# Tuning an antibody against a HicB family antitoxin

The target is a HicB family antitoxin, or possibly one domain of it, from a type II toxin-antitoxin system of the Terrabacteria group. Its site combines a glutamate-rich helical surface with neighboring strands and a loop.

Target sequence: MRRSVNVRLVPEEDGRWMAEVPALPGCVTWGNTKEQAIERIREAIELYLEVLTEEGKPIPEDYSLC

Starting antibody Fv: VH: QVQLQESGPGLVKPSETLSLTCTVSGGSVRERGYLWGWIRQPPGKGLEWIGSIYRSGSTEYNPSLKSRVTISVDTSKNQFSLKMNSMTAADTAVYYCARIRLHISDDPSFHPSLYFDYWGQGTLVTVSS VL: QSALTQPPSVSGAPGQRVAISCTGSSANIGGGFAVHWYQQLPRTAPKLLIYGNSNRASGVPDRFSGSQSGTSASLVITGLQPEDEADYFCQSFDISLDAEVFGTGTKVTVL

Predicted starting complex, target first:
């Protein structure tokens, strides 16, 4: 399996970090540190894609590089 | 149909560690698209999420309990487990294991969200000296 | 104390309509975190009724419906039946608590 996904990391005013995946609508996580946000978004991406696949929904083209 | 069954001691002494196991049948703890979690309910009261575990083994815990909770998975036995240290009378509750699913909304202003689609029958844990 | 507040009880006669509110905040329902609903019959485990604000779980009668507006959500039971007598809980994610949270619970009594 060959996938890549763009993750956007945004520091928030309250000191937390938002991580979002533009190719996956609504797929956003937060962390108290940048590292926690990255860890959480990795799990969120995998779960999101597994659910789309199980439901027979299309995987976004930006994600499929092979 | 997936089924979940809690097992473990019904009585725990104060300050000791609770250890519970959830046995999954009719499905796999490795099944893609799901997480596994623990929730508790003090007698006559509401529900409290304890924590969740991903297929990868990564965990998320309720911050109010995080310092004393460990959730783990044993794929060879098709089980996941809860350990909770330093038990007190306030921890007396029915403990449920549950399967967790991600809902992806058609409305992009909503975040994907987690819900508990199948629950075990629950096991009463009493903390008493 | 609770991030999601529900009335302690509601009641109705058979065939009537009852509504259960779930009042949250901008940290949960109002922040784009969907609401899920569970039915708990006496001395049993909770059972999923509604997920993602308004989707009925498999096997749930269409007299159960859910909605969300602003920082609140509502579960409506039409055509109330004796077997609907139970406790009902809403659930969402709260970003301030960094936790899944359940509502305070509502006992539905069928008169």

Numbering runs sequentially along each chain, and antibody residues are marked heavy or light. All structures and binding outcomes here are computed, not measured. Each mutant is compared with the baseline, the best design so far.

## 1. Heavy Y54

What does Y to F at position 54 do?

Result: The modelled interaction is essentially unchanged, and the baseline stays. Both rings rest against target E43, suggesting that the tyrosine hydroxyl is dispensable.

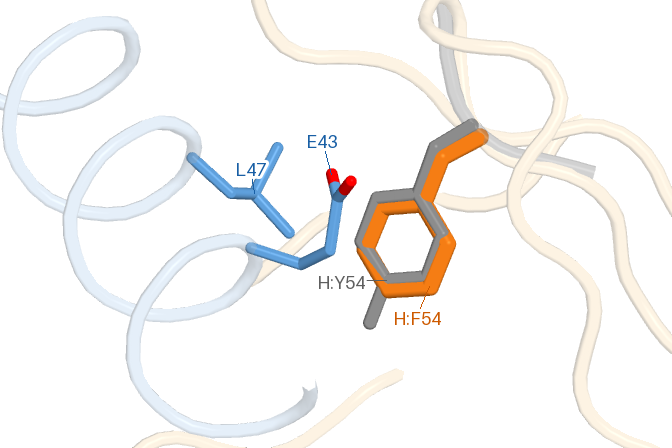
Heavy Y to F at position 54 beside target E43 and L47, with the old side chain gray, the new one orange and target residues blue. These views use one predicted model apiece and draw its polar contacts as dashes; some don't hold up in repeat predictions, and the text doesn't count them.

## 2. Heavy L35

How does L to F at position 35, in CDR-H1, fare?

Result: The mutant is predicted to bind worse and is dropped. Phenylalanine still meets target L47. Heavy R32 and Y54 gain contacts with target E46, but packing on target C27, W30 and E43 diminishes. The larger ring may shift the antibody's seating.

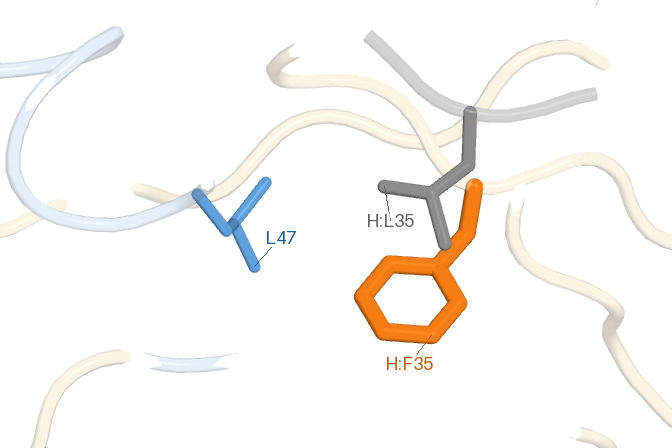
Heavy L to F at position 35, with target L47.

## 3. Heavy L35

What about L to V at position 35?

Result: The calculation favors valine, and this mutant becomes the baseline. It touches target L47 just as leucine does, so the contacts do not explain the gain. With the phenylalanine result, it suggests limited room.

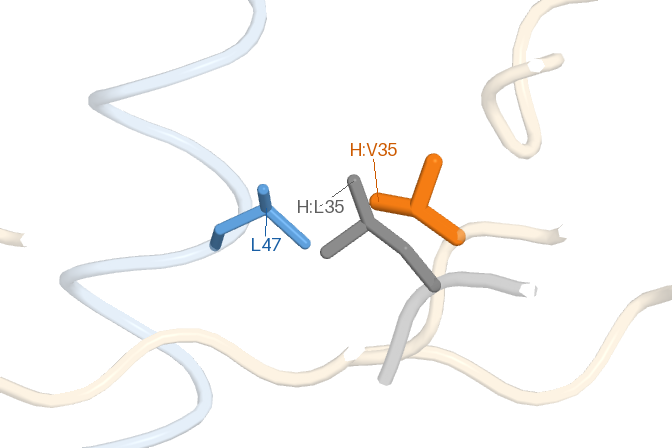
Heavy L to V at position 35, with target L47.

## 4. Heavy R101

What follows from R to Y at position 101, in CDR-H3?

Result: The modelled interaction gets stronger, so tyrosine is carried forward. Arginine's salt bridge to target E54 gives way to packing against target V51 and E54 and a hydrogen bond to E55. Elsewhere, heavy G33 and R55 engage target E50, while heavy Y54 and L102 lose some packing. A ring with a polar tip plausibly suits this partly greasy, partly acidic patch.

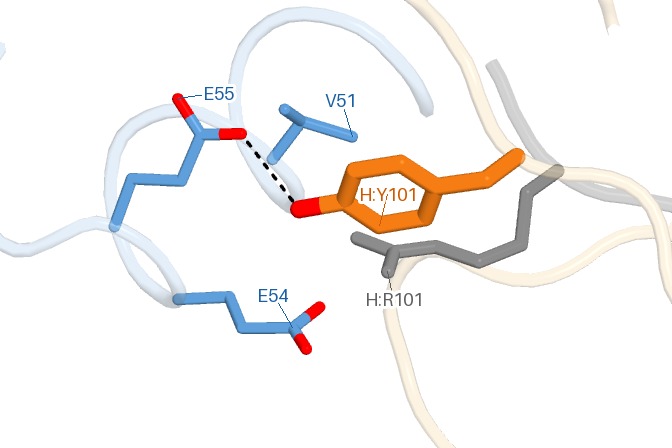
Heavy R to Y at position 101, with target V51, E54 and E55.

## 5. Heavy Y101

How does Y to N at position 101 compare?

Result: The predicted effect is negative, and tyrosine stays. Asparagine holds no lasting contact with target V51, E54 or E55, although heavy L102 regains V51. It can form hydrogen bonds but is probably too short to do so here.

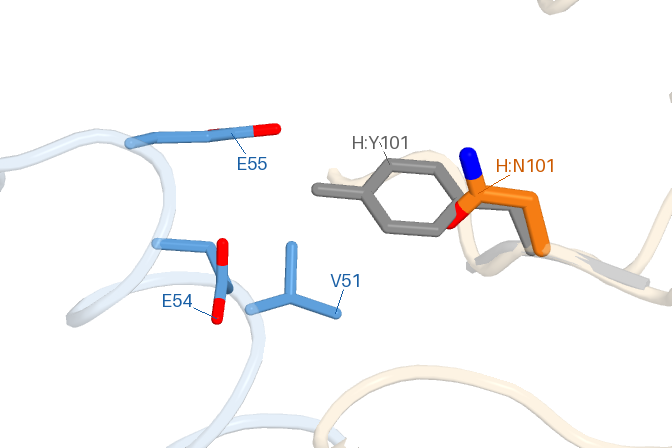
Heavy Y to N at position 101, with target V51, E54 and E55.

## 6. Heavy P108

What happens with P to W at position 108?

Result: The calculation disfavors it, so proline remains. Proline only grazes target P25 and G26, whereas tryptophan lies against P25 and hydrogen bonds to target Y48. Heavy D106 also pairs with target K57. However, heavy H111 and P112 lose contacts with target G26 and C27, respectively. Added bulk or lost rigidity may unsettle the loop.

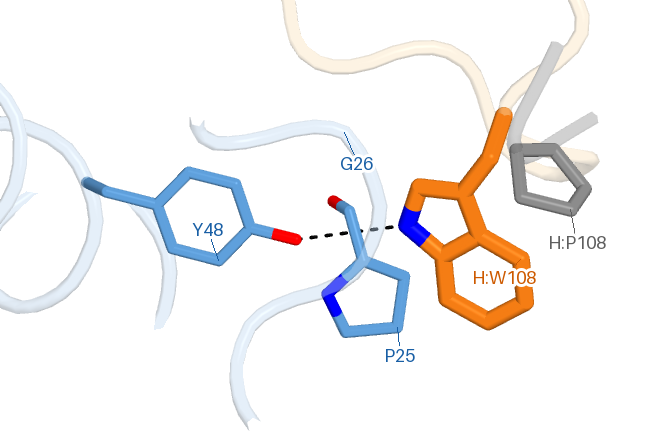
Heavy P to W at position 108, with target P25, G26 and Y48.

## 7. Heavy R55

What is the effect of R to N at position 55, in CDR-H2?

Result: By the model, this mutant is less likely to bind, and it is set aside. Arginine forms salt bridges with target E46 and E50, which short, neutral asparagine does not replace. The backbone hydrogen bond from heavy G33 to target E50 also disappears.

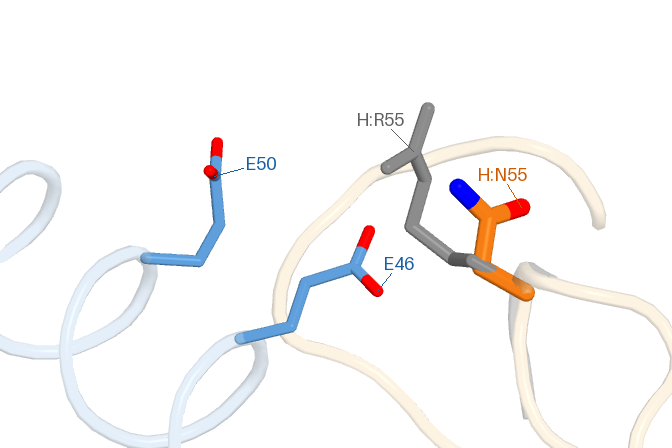
Heavy R to N at position 55, with target E46 and E50.

## 8. Heavy F110

What does F to L at position 110 do?

Result: Predicted binding holds level, and the baseline stands. Either side chain merely brushes target G26, so there seems little to gain or lose.

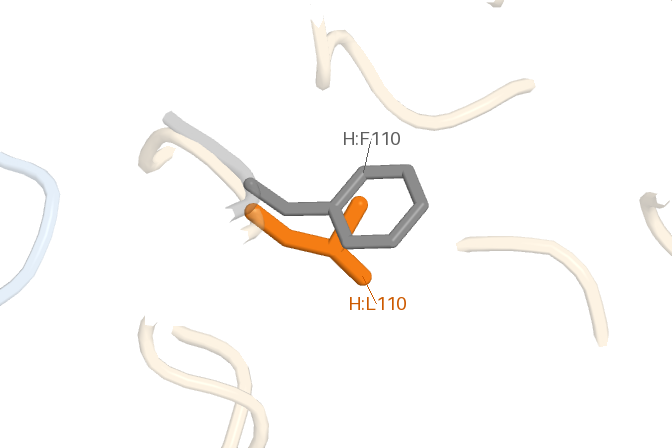
Heavy F to L at position 110, with no target residue near enough to draw.

## 9. Heavy R55

How does R to E at position 55 fare?

Result: The modelled interaction gets weaker, so arginine stays. The salt bridges give way to a negative charge beside target E46, and heavy G33 again loses target E50, though heavy L102 picks up target V51. Both substitutions here suggest that positive charge matters.

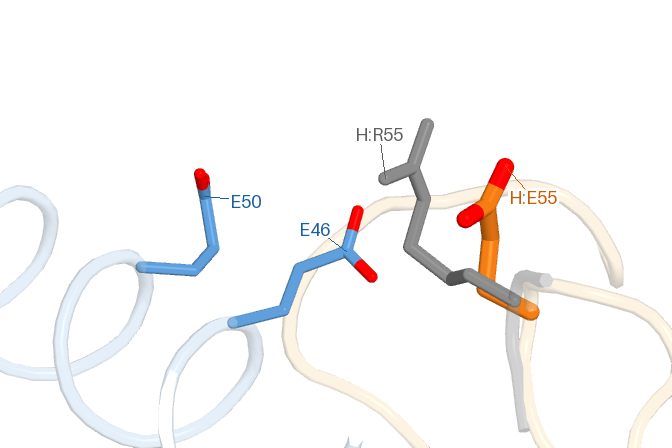
Heavy R to E at position 55, with target E46 and E50.

## 10. Heavy Y101

What comes of Y to L at position 101?

Result: The mutant is predicted to bind far worse and is discarded. Leucine keeps none of tyrosine's contacts, although heavy L102 regains target V51. Arginine and tyrosine both have long reach and polar ends, which may be what this position needs. The contacts do not show why leucine suffers more than asparagine.

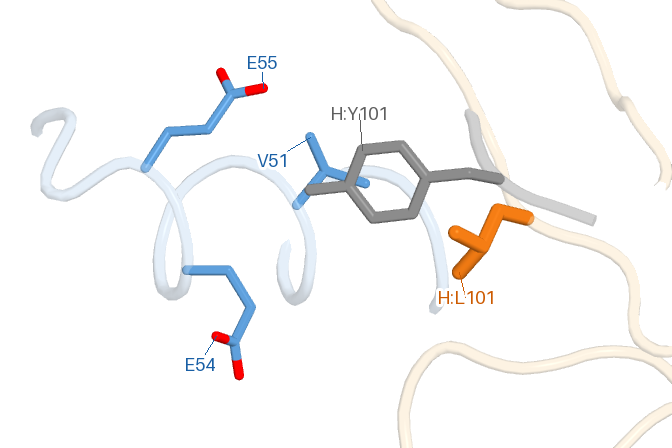
Heavy Y to L at position 101, with target V51, E54 and E55.

## 11. Heavy L102

What changes with L to Y at position 102?

Result: The predicted effect is neutral, and leucine stays. Tyrosine keeps the packing against target L47 and Y48 and adds V51. Heavy Y54 gains target L47, while heavy H111 loses its hydrogen bond to target G26. These changes may cancel.

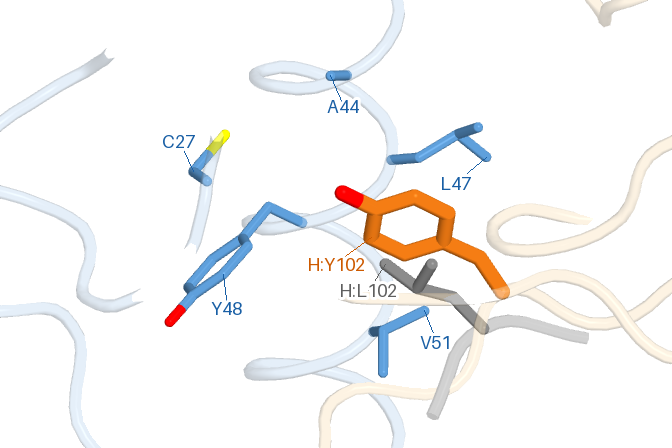
Heavy L to Y at position 102, with target C27, A44, L47, Y48 and V51.

## 12. Heavy Y54

What about Y to I at position 54?

Result: The calculation strongly disfavors isoleucine, so the baseline holds. Packing against target E43 vanishes, as does the hydrogen bond from heavy S56 to it, and acidic heavy E60 now sits near that glutamate. Since phenylalanine is tolerated, the flat ring appears to be the important feature.

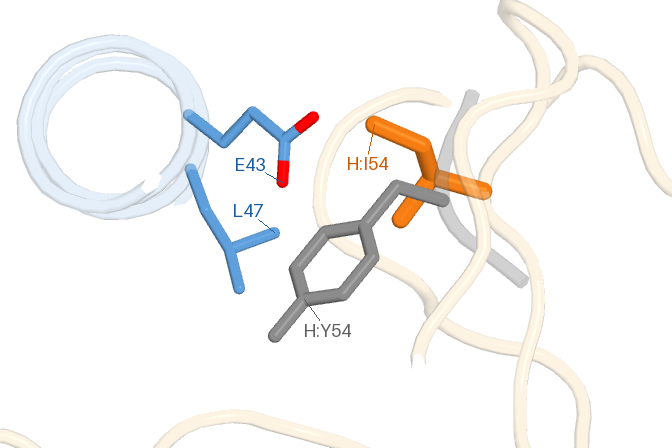
Heavy Y to I at position 54, with target E43 and L47.

## 13. Heavy S58

How does S to Q at position 58 compare?

Result: The modelled interaction is about as strong as before, and serine remains. Serine touches and hydrogen bonds to target E43. The longer glutamine touches both target E39 and E43 and moves the bond to E39, apparently an even trade.

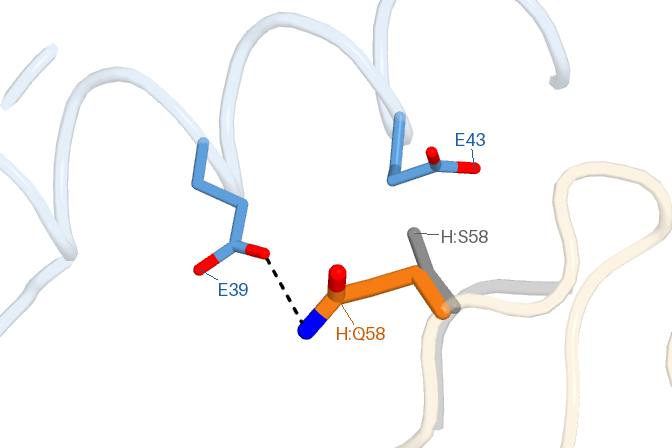
Heavy S to Q at position 58, with target E39 and E43.

## 14. Heavy L102

What does L to N at position 102 do?

Result: The predicted effect is strongly negative, and leucine is kept. Asparagine retains target L47 but loses Y48. Leucine and tyrosine both offer broad nonpolar surfaces, whereas an amide is probably costly to bury against this hydrophobic patch.

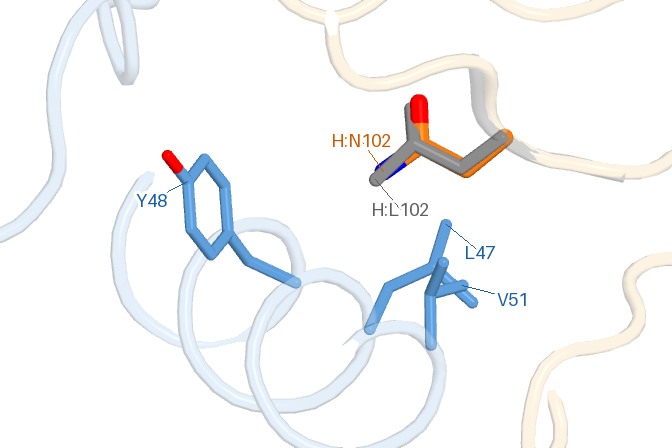
Heavy L to N at position 102, with target L47, Y48 and V51.

## 15. Heavy P112

What follows from P to S at position 112?

Result: This mutant is predicted to bind better and becomes the baseline. Proline rests against target G26, C27 and Y48. Serine keeps Y48 and hydrogen bonds to the G26 backbone through both its own backbone and its side chain. Proline has no backbone NH or hydroxyl to offer. The new bonds seem to outweigh those lost between heavy H111 and target G26, and heavy S58 and target E43.

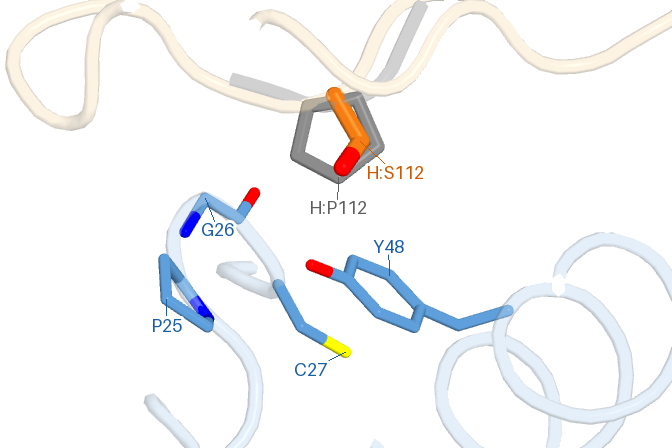
Heavy P to S at position 112, with target P25, G26, C27 and Y48.

## 16. Heavy I104

What happens with I to D at position 104?

Result: The mutant is much less likely to bind, by the model, and is dropped. Isoleucine nestles against target Y48, V51 and L52. With aspartate, no reliable binding arrangement emerges, so its contacts are unknown. A charge probably suits this greasy patch poorly, especially on an acidic target.

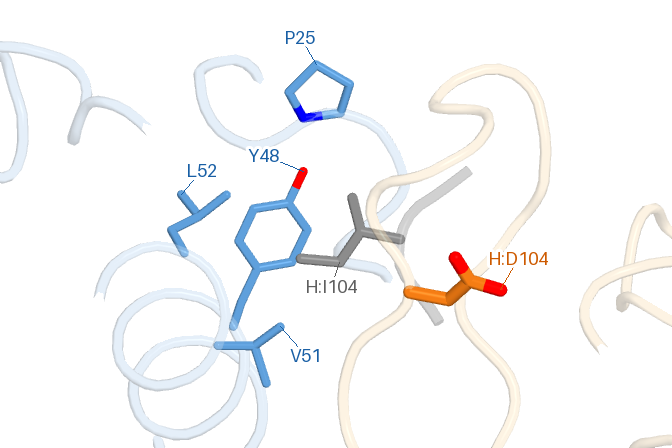
Heavy I to D at position 104, overlaid on the baseline's pose, with target P25, Y48, V51 and L52.

## 17. Light F33

How does F to Q at position 33, in CDR-L1, fare?

Result: The calculation shows no clear preference, and phenylalanine stays. Its ring lies against target W30, which glutamine only skims, so this contact appears to contribute little.

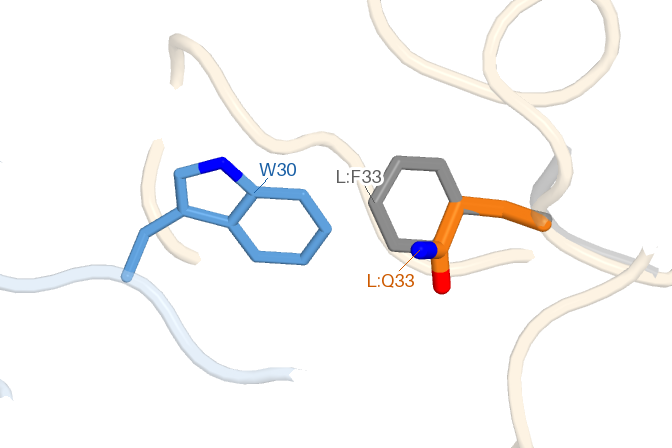
Light F to Q at position 33, with target W30.

## The resulting design

The best design carries three heavy-chain substitutions: L to V at position 35, R to Y at position 101 and P to S at position 112. It is predicted to bind far better than the start, with a confidently modelled interface.

Final sequence: VH: QVQLQESGPGLVKPSETLSLTCTVSGGSVRERGYVWGWIRQPPGKGLEWIGSIYRSGSTEYNPSLKSRVTISVDTSKNQFSLKMNSMTAADTAVYYCARIYLHISDDPSFHSSLYFDYWGQGTLVTVSS VL: QSALTQPPSVSGAPGQRVAISCTGSSANIGGGFAVHWYQQLPRTAPKLLIYGNSNRASGVPDRFSGSQSGTSASLVITGLQPEDEADYFCQSFDISLDAEVFGTGTKVTVL

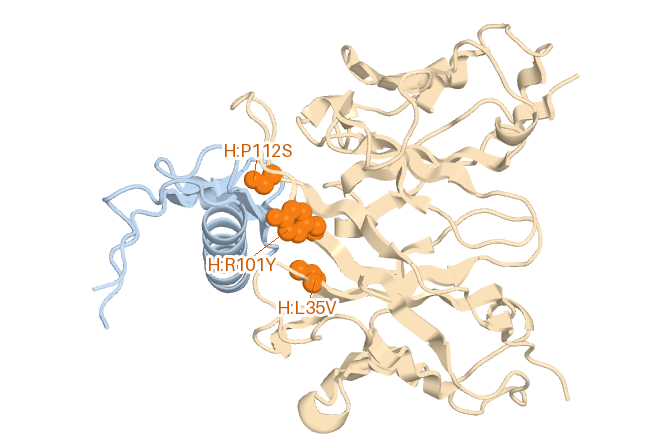
The final complex, with the target pale blue, the antibody pale orange and the substituted side chains as orange spheres.

## What this target wants

The predictions favor nonpolar cover for target L47, Y48, V51 and L52: compact valine at heavy 35, leucine or tyrosine at heavy 102, and isoleucine at heavy 104. Along the glutamates, they favor an aromatic ring at heavy 54 against target E43, arginine at heavy 55 for target E46 and E50, and tyrosine at heavy 101 spanning target V51 and E55. Serine at heavy 112 suits the backbone of target G26.

Heavy 58, heavy 110 and light 33 tolerate the substitutions tried. Salt bridges from heavy E60 to target R40, and from light D98 to target R16 and R40, remain untested.

The calculations advise against bulky rings at heavy 35 and 108, small polar or charged side chains at heavy 102 and 104, and giving up the ring at heavy 54, the positive charge at heavy 55 or the long polar reach at heavy 101.